# A minibinder against the helical face of MsrA

A valine at the end of a helix is the landmark of this site on peptide methionine sulfoxide reductase MsrA. It borders a largely nonpolar patch with charged residues around the rim, and the 94-residue minibinder lies across that patch with its third and fourth helices.

Target sequence: MEKTEIATFGGGCFWCIEAIVQRLKGVERVVSGYTGGKTKNPTYKEVCNGDTDHAEVIQVTFNTLFLSYAELLGVFMTNHNPTTLNYQGADYGTQYRSVIFYHNEEQKLLAQEVIEQLNPVFENKIVTKLAPLDIFYPAEDYHQDYYNKNTNQGYCEVVISPKIAKLKEKYADKLKENT

Starting binder: RPLTPEERALEAAADRMAERVTELVRELLERAGRPGLIERTLSLIDRPTIRLYAQFARDAVEISGDDSPAKQEEVQRRFYRIAAVNFIRKARRR

Computed backbone of the complex, before any changes:
Amino acid sequence: MEKTEIATFGGGCFWCIEAIVQRLKGVERVVSGYTGGKTKNPTYKEVCNGDTDHAEVIQVTFNTLFLSYAELLGVFMTNHNPTTLNYQGADYGTQYRSVIFYHNEEQKLLAQEVIEQLNPVFENKIVTKLAPLDIFYPAEDYHQDYYNKNTNQGYCEVVISPKIAKLKEKYADKLKENT
Amino acid sequence: RPLTPEERALEAAADRMAERVTELVRELLERAGRPGLIERTLSLIDRPTIRLYAQFARDAVEISGDDSPAKQEEVQRRFYRIAAVNFIRKARRR
Repeated sequence: MEKTEIATFGGGCFWCIEAIVQRLKGVERVVSGYTGGKTKNPTYKEVCNGDTDHAEVIQVTFNTLFLSYAELLGVFMTNHNPTTLNYQGADYGTQYRSVIFYHNEEQKLLAQEVIEQLNPVFENKIVTKLAPLDIFYPAEDYHQDYYNKNTNQGYCEVVISPKIAKLKEKYADKLKENT
Repeated sequence: RPLTPEERALEAAADRMAERVTELVRELLERAGRPGLIERTLSLIDRPTIRLYAQFARDAVEISGDDSPAKQEEVQRRFYRIAAVNFIRKARRR
């Protein structure tokens, strides 16, 4: 496991960010889950009720020879709206908040730099929270790899597929082949 | 095959990104008293990664809703710094 790093962040529905990030060269594993709240071992239903304070996030294992943490954050920050407090598109609730959970001091410092540099670009309206990772709870198995298993589902077709098409158009040389 | 207008714009942005990131890496390392790290840092700069940062800048301009030349230049400068800092950190870690 030399030169691997783990990152945790969320912005909107974790099906969306999973689909985007899992396509990047160097990304070895993406696990959708919950963190940042107070409920232990939350279920999807509990998180959706909005009283756990957990965010929908992905935890990404990636090979730093192909993709740095900064580049991963760049994809994250430019593939969701970081200016909308506790919602993303039509998905409303604190579970959909823009948030970066850092695993170490280096990640904290680099994420701070990314947010600071981008904030004036967004008229200082970035609301992305930066917090230490505590406990990550993997989501239920049926949430994992959801887009690839359910491309014909309405949300996947209407919300996710257009984002994937743009990703393929914009980032071709950083994407895994045939994905 | 000829590049589309969008692809030509991205390649031009990547050319500027590469030049500016190189300049900024040298400047930052000289000011930090680490000139010995310059060549190693520059050797890590690759075209696909530079294109990625250039595309980030273009996306950020689009999200901002202001595509004026001044805004584009400001956004590019932000990403030059992010990229330069990242390449310097990679050179220190390997």

All structures and mutation effects here are computed, not measured. Each trial makes one mutation in the parent sequence, the best binder up to that point.

## 1. E62N

Binder Glu62, on helix 3, forms a salt bridge with target Lys170. Here's what E62N is predicted to do: it leaves affinity about unchanged, so the parent stays. Asn62 finds no steady partner, which suggests that the bridge is worth little, perhaps because binder Asp59 also pairs with that lysine.

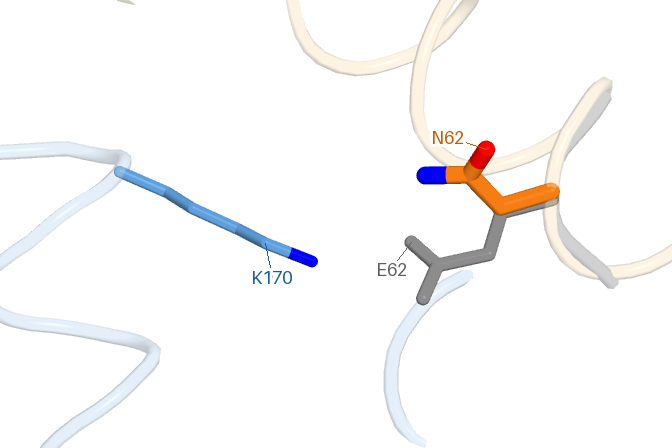
E62N beside target Lys170, with the old side chain in gray, the new one in orange and the target in blue. Throughout, dashed lines are the polar contacts of just the one model drawn; the discussion ignores those that don't recur across predictions.

## 2. R78Y

On helix 4, binder Arg78 hydrogen-bonds to target Gln117 and rests against both it and Pro120. Compared with the parent, R78Y is predicted to reduce affinity sharply, and it is dropped. The tyrosine touches target Gln117, Pro120 and the landmark Val121 but makes no hydrogen bond, while binder Lys90 gains a salt bridge to target Glu71. A rigid ring probably fits poorly this close to the target helix.

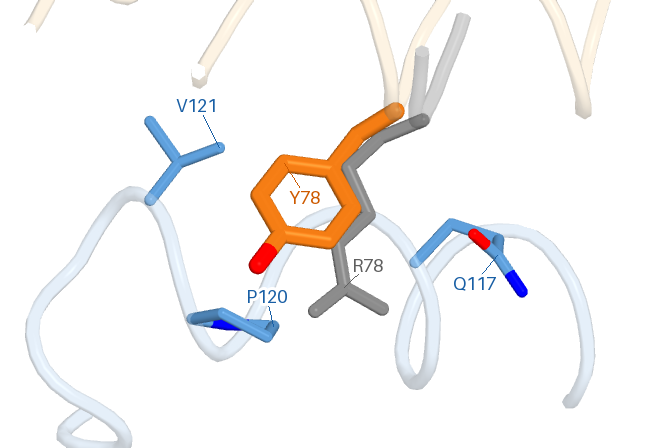
R78Y with target Gln117, Pro120 and Val121.

## 3. P48R

Binder Pro48, on helix 3, only grazes target Asp173 and Lys174. In the P48R variant, modelled binding is about as strong as in the parent, which is retained. Arg48 sits near the like charge of target Lys25. Gains elsewhere may offset that, as binder Ile82 reaches target Leu118 and binder Lys90 pairs with target Glu71.

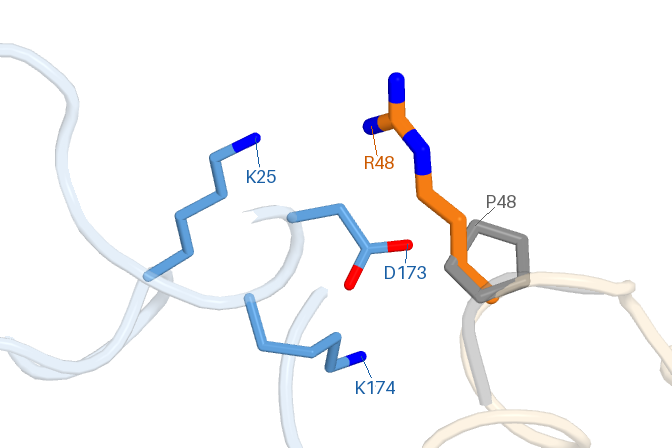
P48R with target Lys25, Asp173 and Lys174.

## 4. A60R

Binder Ala60, on helix 3, makes glancing contact with target Val121. Here's what A60R does in the prediction: it lowers affinity greatly, so alanine stays. The arginine lies against target Val121 and Phe122 and hydrogen-bonds to the Val121 backbone. However, binder Asp59 and Ile63 come off target Thr78, and binder Phe56 off target Glu71. The long side chain seems to make its contacts by unseating its own helix.

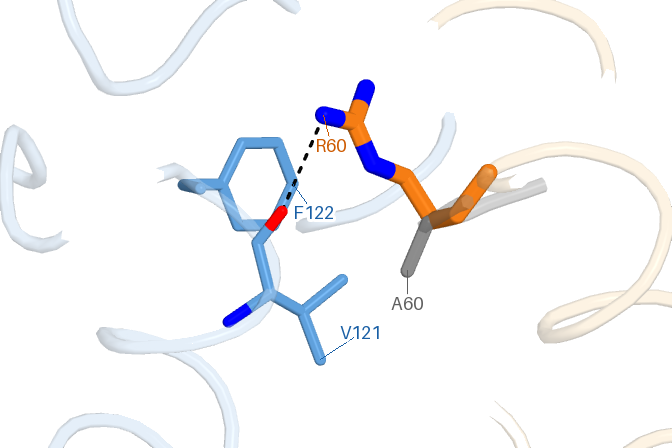
A60R with target Val121 and Phe122.

## 5. R78A

R78A trims to a methyl group the binder arginine that meets target Gln117 and Pro120. It is predicted to enhance affinity over the parent, and it is carried forward. Ala78 still touches Gln117, without the hydrogen bond, and binder Glu74 now reaches target Val121. Given the tyrosine result, I suspect that less bulk here lets helix 4 settle more comfortably.

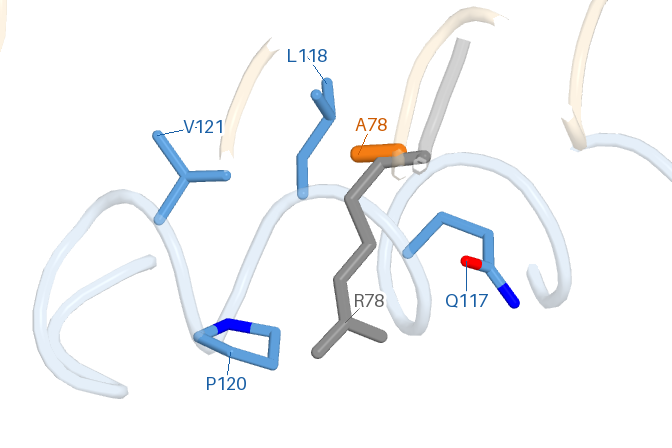
R78A with target Gln117, Leu118, Pro120 and Val121.

## 6. N86D

Farther along helix 4, binder Asn86 hydrogen-bonds to target Ser68 and Glu71 and sits against Ala70. In the N86D variant, predicted binding is much stronger, and the parent sequence becomes R78A/N86D. Asp86 keeps the Ser68 and Ala70 contacts but now faces Glu71 as a like charge, so the contacts alone don't explain the gain. Possibly a carboxylate accepts a stronger hydrogen bond from the serine and suits the start of the adjoining target helix.

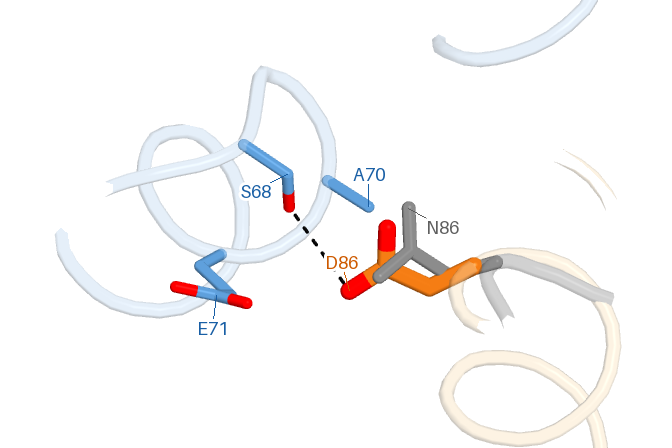
N86D with target Ser68, Ala70 and Glu71.

## 7. F56W

Binder Phe56, on helix 3, nestles among target Glu71, Gly74, Val75, Thr78 and Tyr171. Here's what F56W is computed to do: it lowers affinity steeply, so phenylalanine stays. Trp56 loses Thr78 while keeping the other neighbours. The hollow over Gly74 probably matches a phenyl ring more closely than the larger indole.

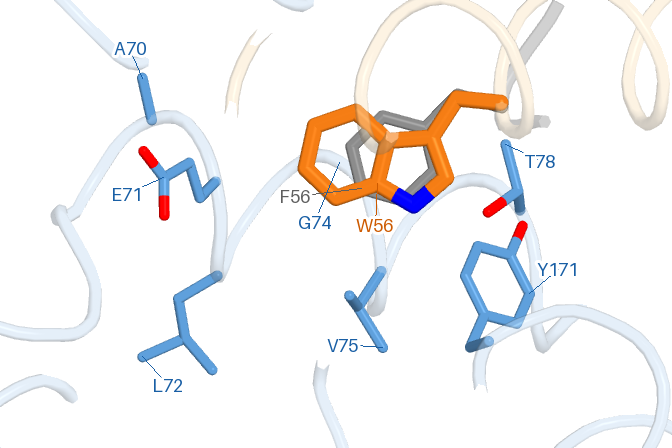
F56W with target Glu71, Gly74, Val75, Thr78 and Tyr171.

## 8. V75A

The binder's own Val75, on helix 4, leans on target Val121. Compared with the parent, V75A is predicted to enhance affinity, and the parent sequence becomes V75A/R78A/N86D. Ala75 still touches Val121, and binder Lys71, Ala78 and Phe79 gain packing against target Val121, Leu118 and Thr78, respectively. Binder Ile82 leaves Leu118, and binder Arg81 loses a salt bridge to target Glu113. Removing the branched side chain plausibly lets this stretch of helix sit closer.

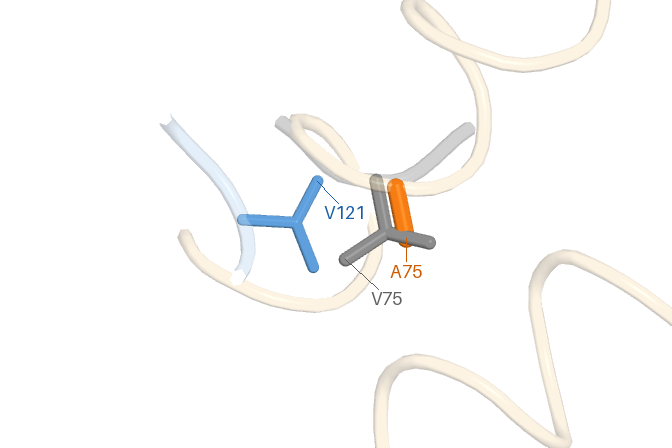
V75A with target Val121.

## 9. R81V

Binder Arg81, on helix 4, lies against target Gln117. In the R81V variant, binding is expected to be about as strong as in the parent, which stands. Valine keeps the Gln117 contact, though binder Arg89 loses its packing against target Glu106. The charge at position 81 appears dispensable.

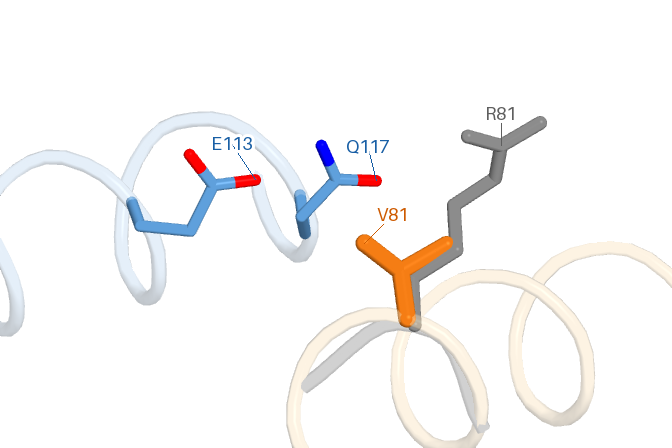
R81V with target Glu113 and Gln117.

## 10. L52A

Binder Leu52, on helix 3, touches target Glu71, Tyr171 and Lys174. Here's what L52A does to predicted affinity: very little, and it is not adopted. Ala52 reaches only Lys174, while binder Phe56 and Asp59 lose packing against target Thr78 and Lys170, respectively. The contacts don't explain why these losses are tolerated.

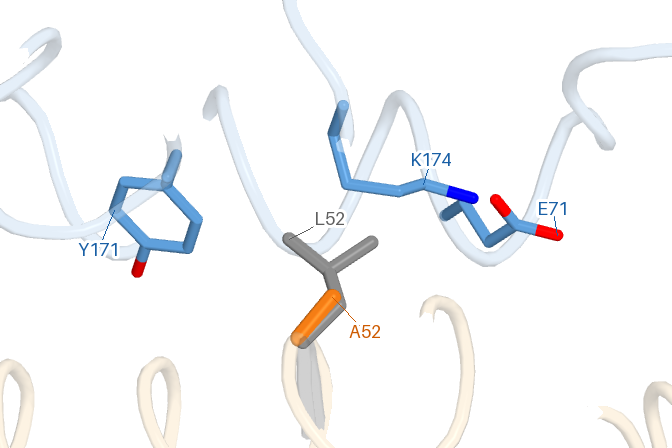
L52A with target Glu71, Tyr171 and Lys174.

## 11. Q55Y

Binder Gln55, on helix 3, rests on target Lys170 and Tyr171. Q55Y is predicted to roughly preserve affinity, leaving the parent in place. Tyr55 keeps both contacts and adds a hydrogen bond to the Lys170 backbone, but binder Asp59 loses its hydrogen bond to Tyr171. The two changes may simply cancel.

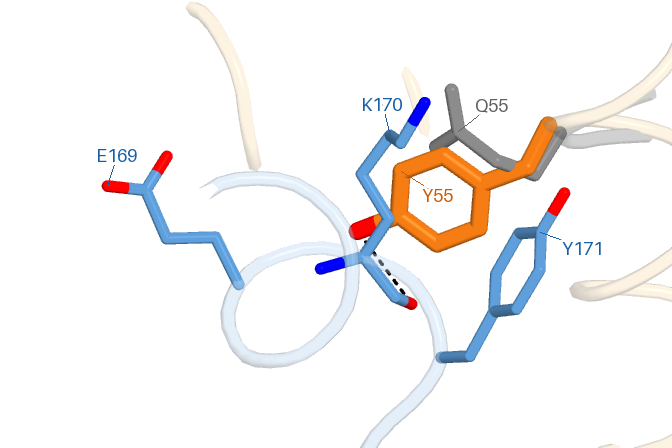
Q55Y with target Glu169, Lys170 and Tyr171.

## 12. E74I

Binder Glu74, on helix 4, lies over target Pro120 and Val121. In the E74I variant, computed binding is about as strong as before, so the parent is kept. Isoleucine covers the same pair, while binder Thr49 slips off target Glu71. The glutamate's methylene groups may already supply what packing this edge can use.

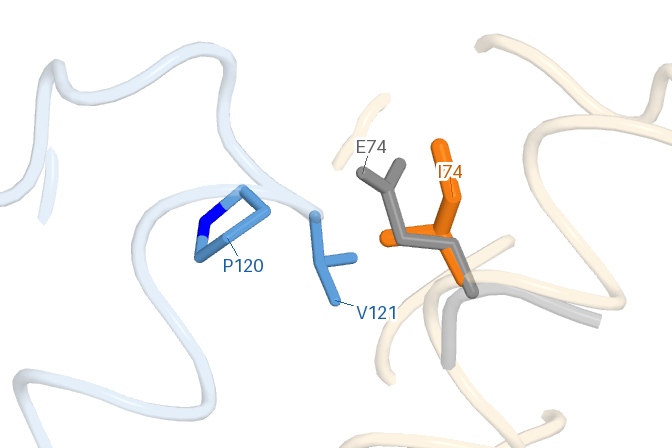
E74I with target Pro120 and Val121.

## 13. A78F

Binder Ala78 now sits against target Gln117 and Leu118. Compared with the parent, A78F is predicted to reduce affinity, and it is set aside. The ring meets target Gln117, Pro120 and Val121. Binder Glu74 loses the latter two, and binder Lys71 loses its hydrogen bond to the Val121 backbone, although binder Arg81 regains its bridge to target Glu113. As with tyrosine, aromatic bulk seems to crowd this spot.

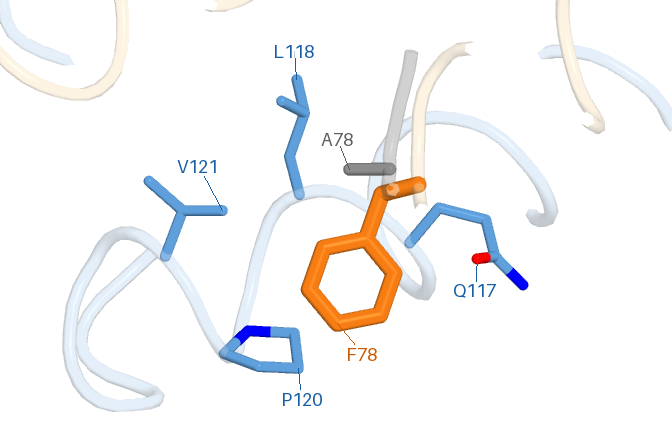
A78F with target Gln117, Leu118, Pro120 and Val121.

## 14. I63L

Binder Ile63, on helix 3, fits against target Thr78, Asn81 and Phe122. In the prediction, I63L keeps affinity about level, and the parent is unchanged. Leucine meets the same residues, though binder Thr49 loses target Glu71 and binder Phe56 loses target Thr78. Nonpolar volume may matter more here than branching.

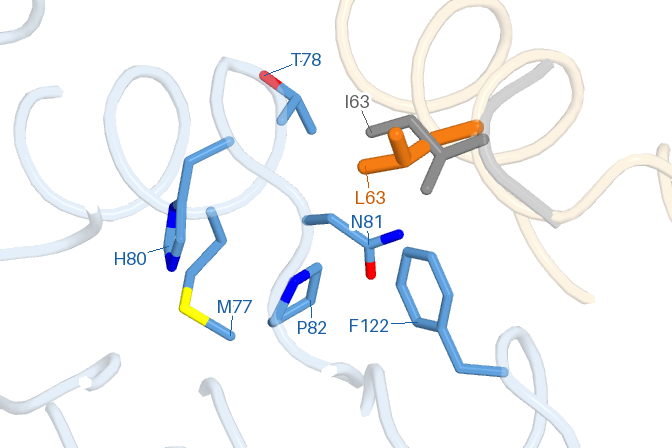
I63L with target Thr78, Asn81, Phe122 and their neighbours.

## 15. R51H

Binder Arg51, on helix 3, forms a salt bridge with target Asp173. In the R51H variant, predicted binding is about as strong as in the parent, so arginine stays. His51 makes no lasting contact with the target. Water probably competes well with an ion pair at the rim, leaving little to lose.

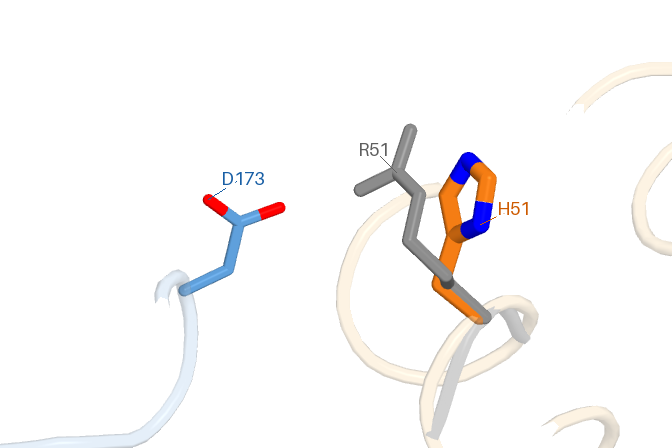
R51H with target Asp173.

## What the target wants from a binder

The best design of the series is V75A/R78A/N86D, predicted to bind far more strongly than the starting binder.

Final sequence: RPLTPEERALEAAADRMAERVTELVRELLERAGRPGLIERTLSLIDRPTIRLYAQFARDAVEISGDDSPAKQEEAQRAFYRIAAVDFIRKARRR

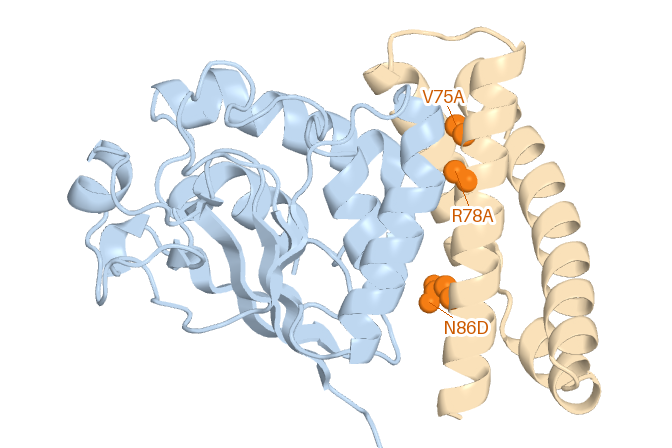
The final complex, with the target in pale blue, the binder in pale orange and the side chains that differ from the start as orange spheres.

On binder helix 3, the predictions favor phenylalanine at 56 over target Gly74, alanine at 60, and isoleucine or leucine at 63 beside target Phe122. On helix 4, they favor alanines at 75 and 78, facing target Gln117, Leu118 and Val121, and above all an aspartate at 86 beside target Ser68. Binder Asp59, Lys71, Phe79 and Ile82 also line the interface, and binder Arg89, Lys90 and Arg93 pair with target glutamates, but no trial tests these positions.

Binder positions 48, 51, 52, 55, 62, 74 and 81 each tolerate the one substitution tried, even where a salt bridge is lost. What the predictions disfavor is extra bulk where the helices meet the target closely: tryptophan at 56, arginine at 60, or an aromatic ring at 78.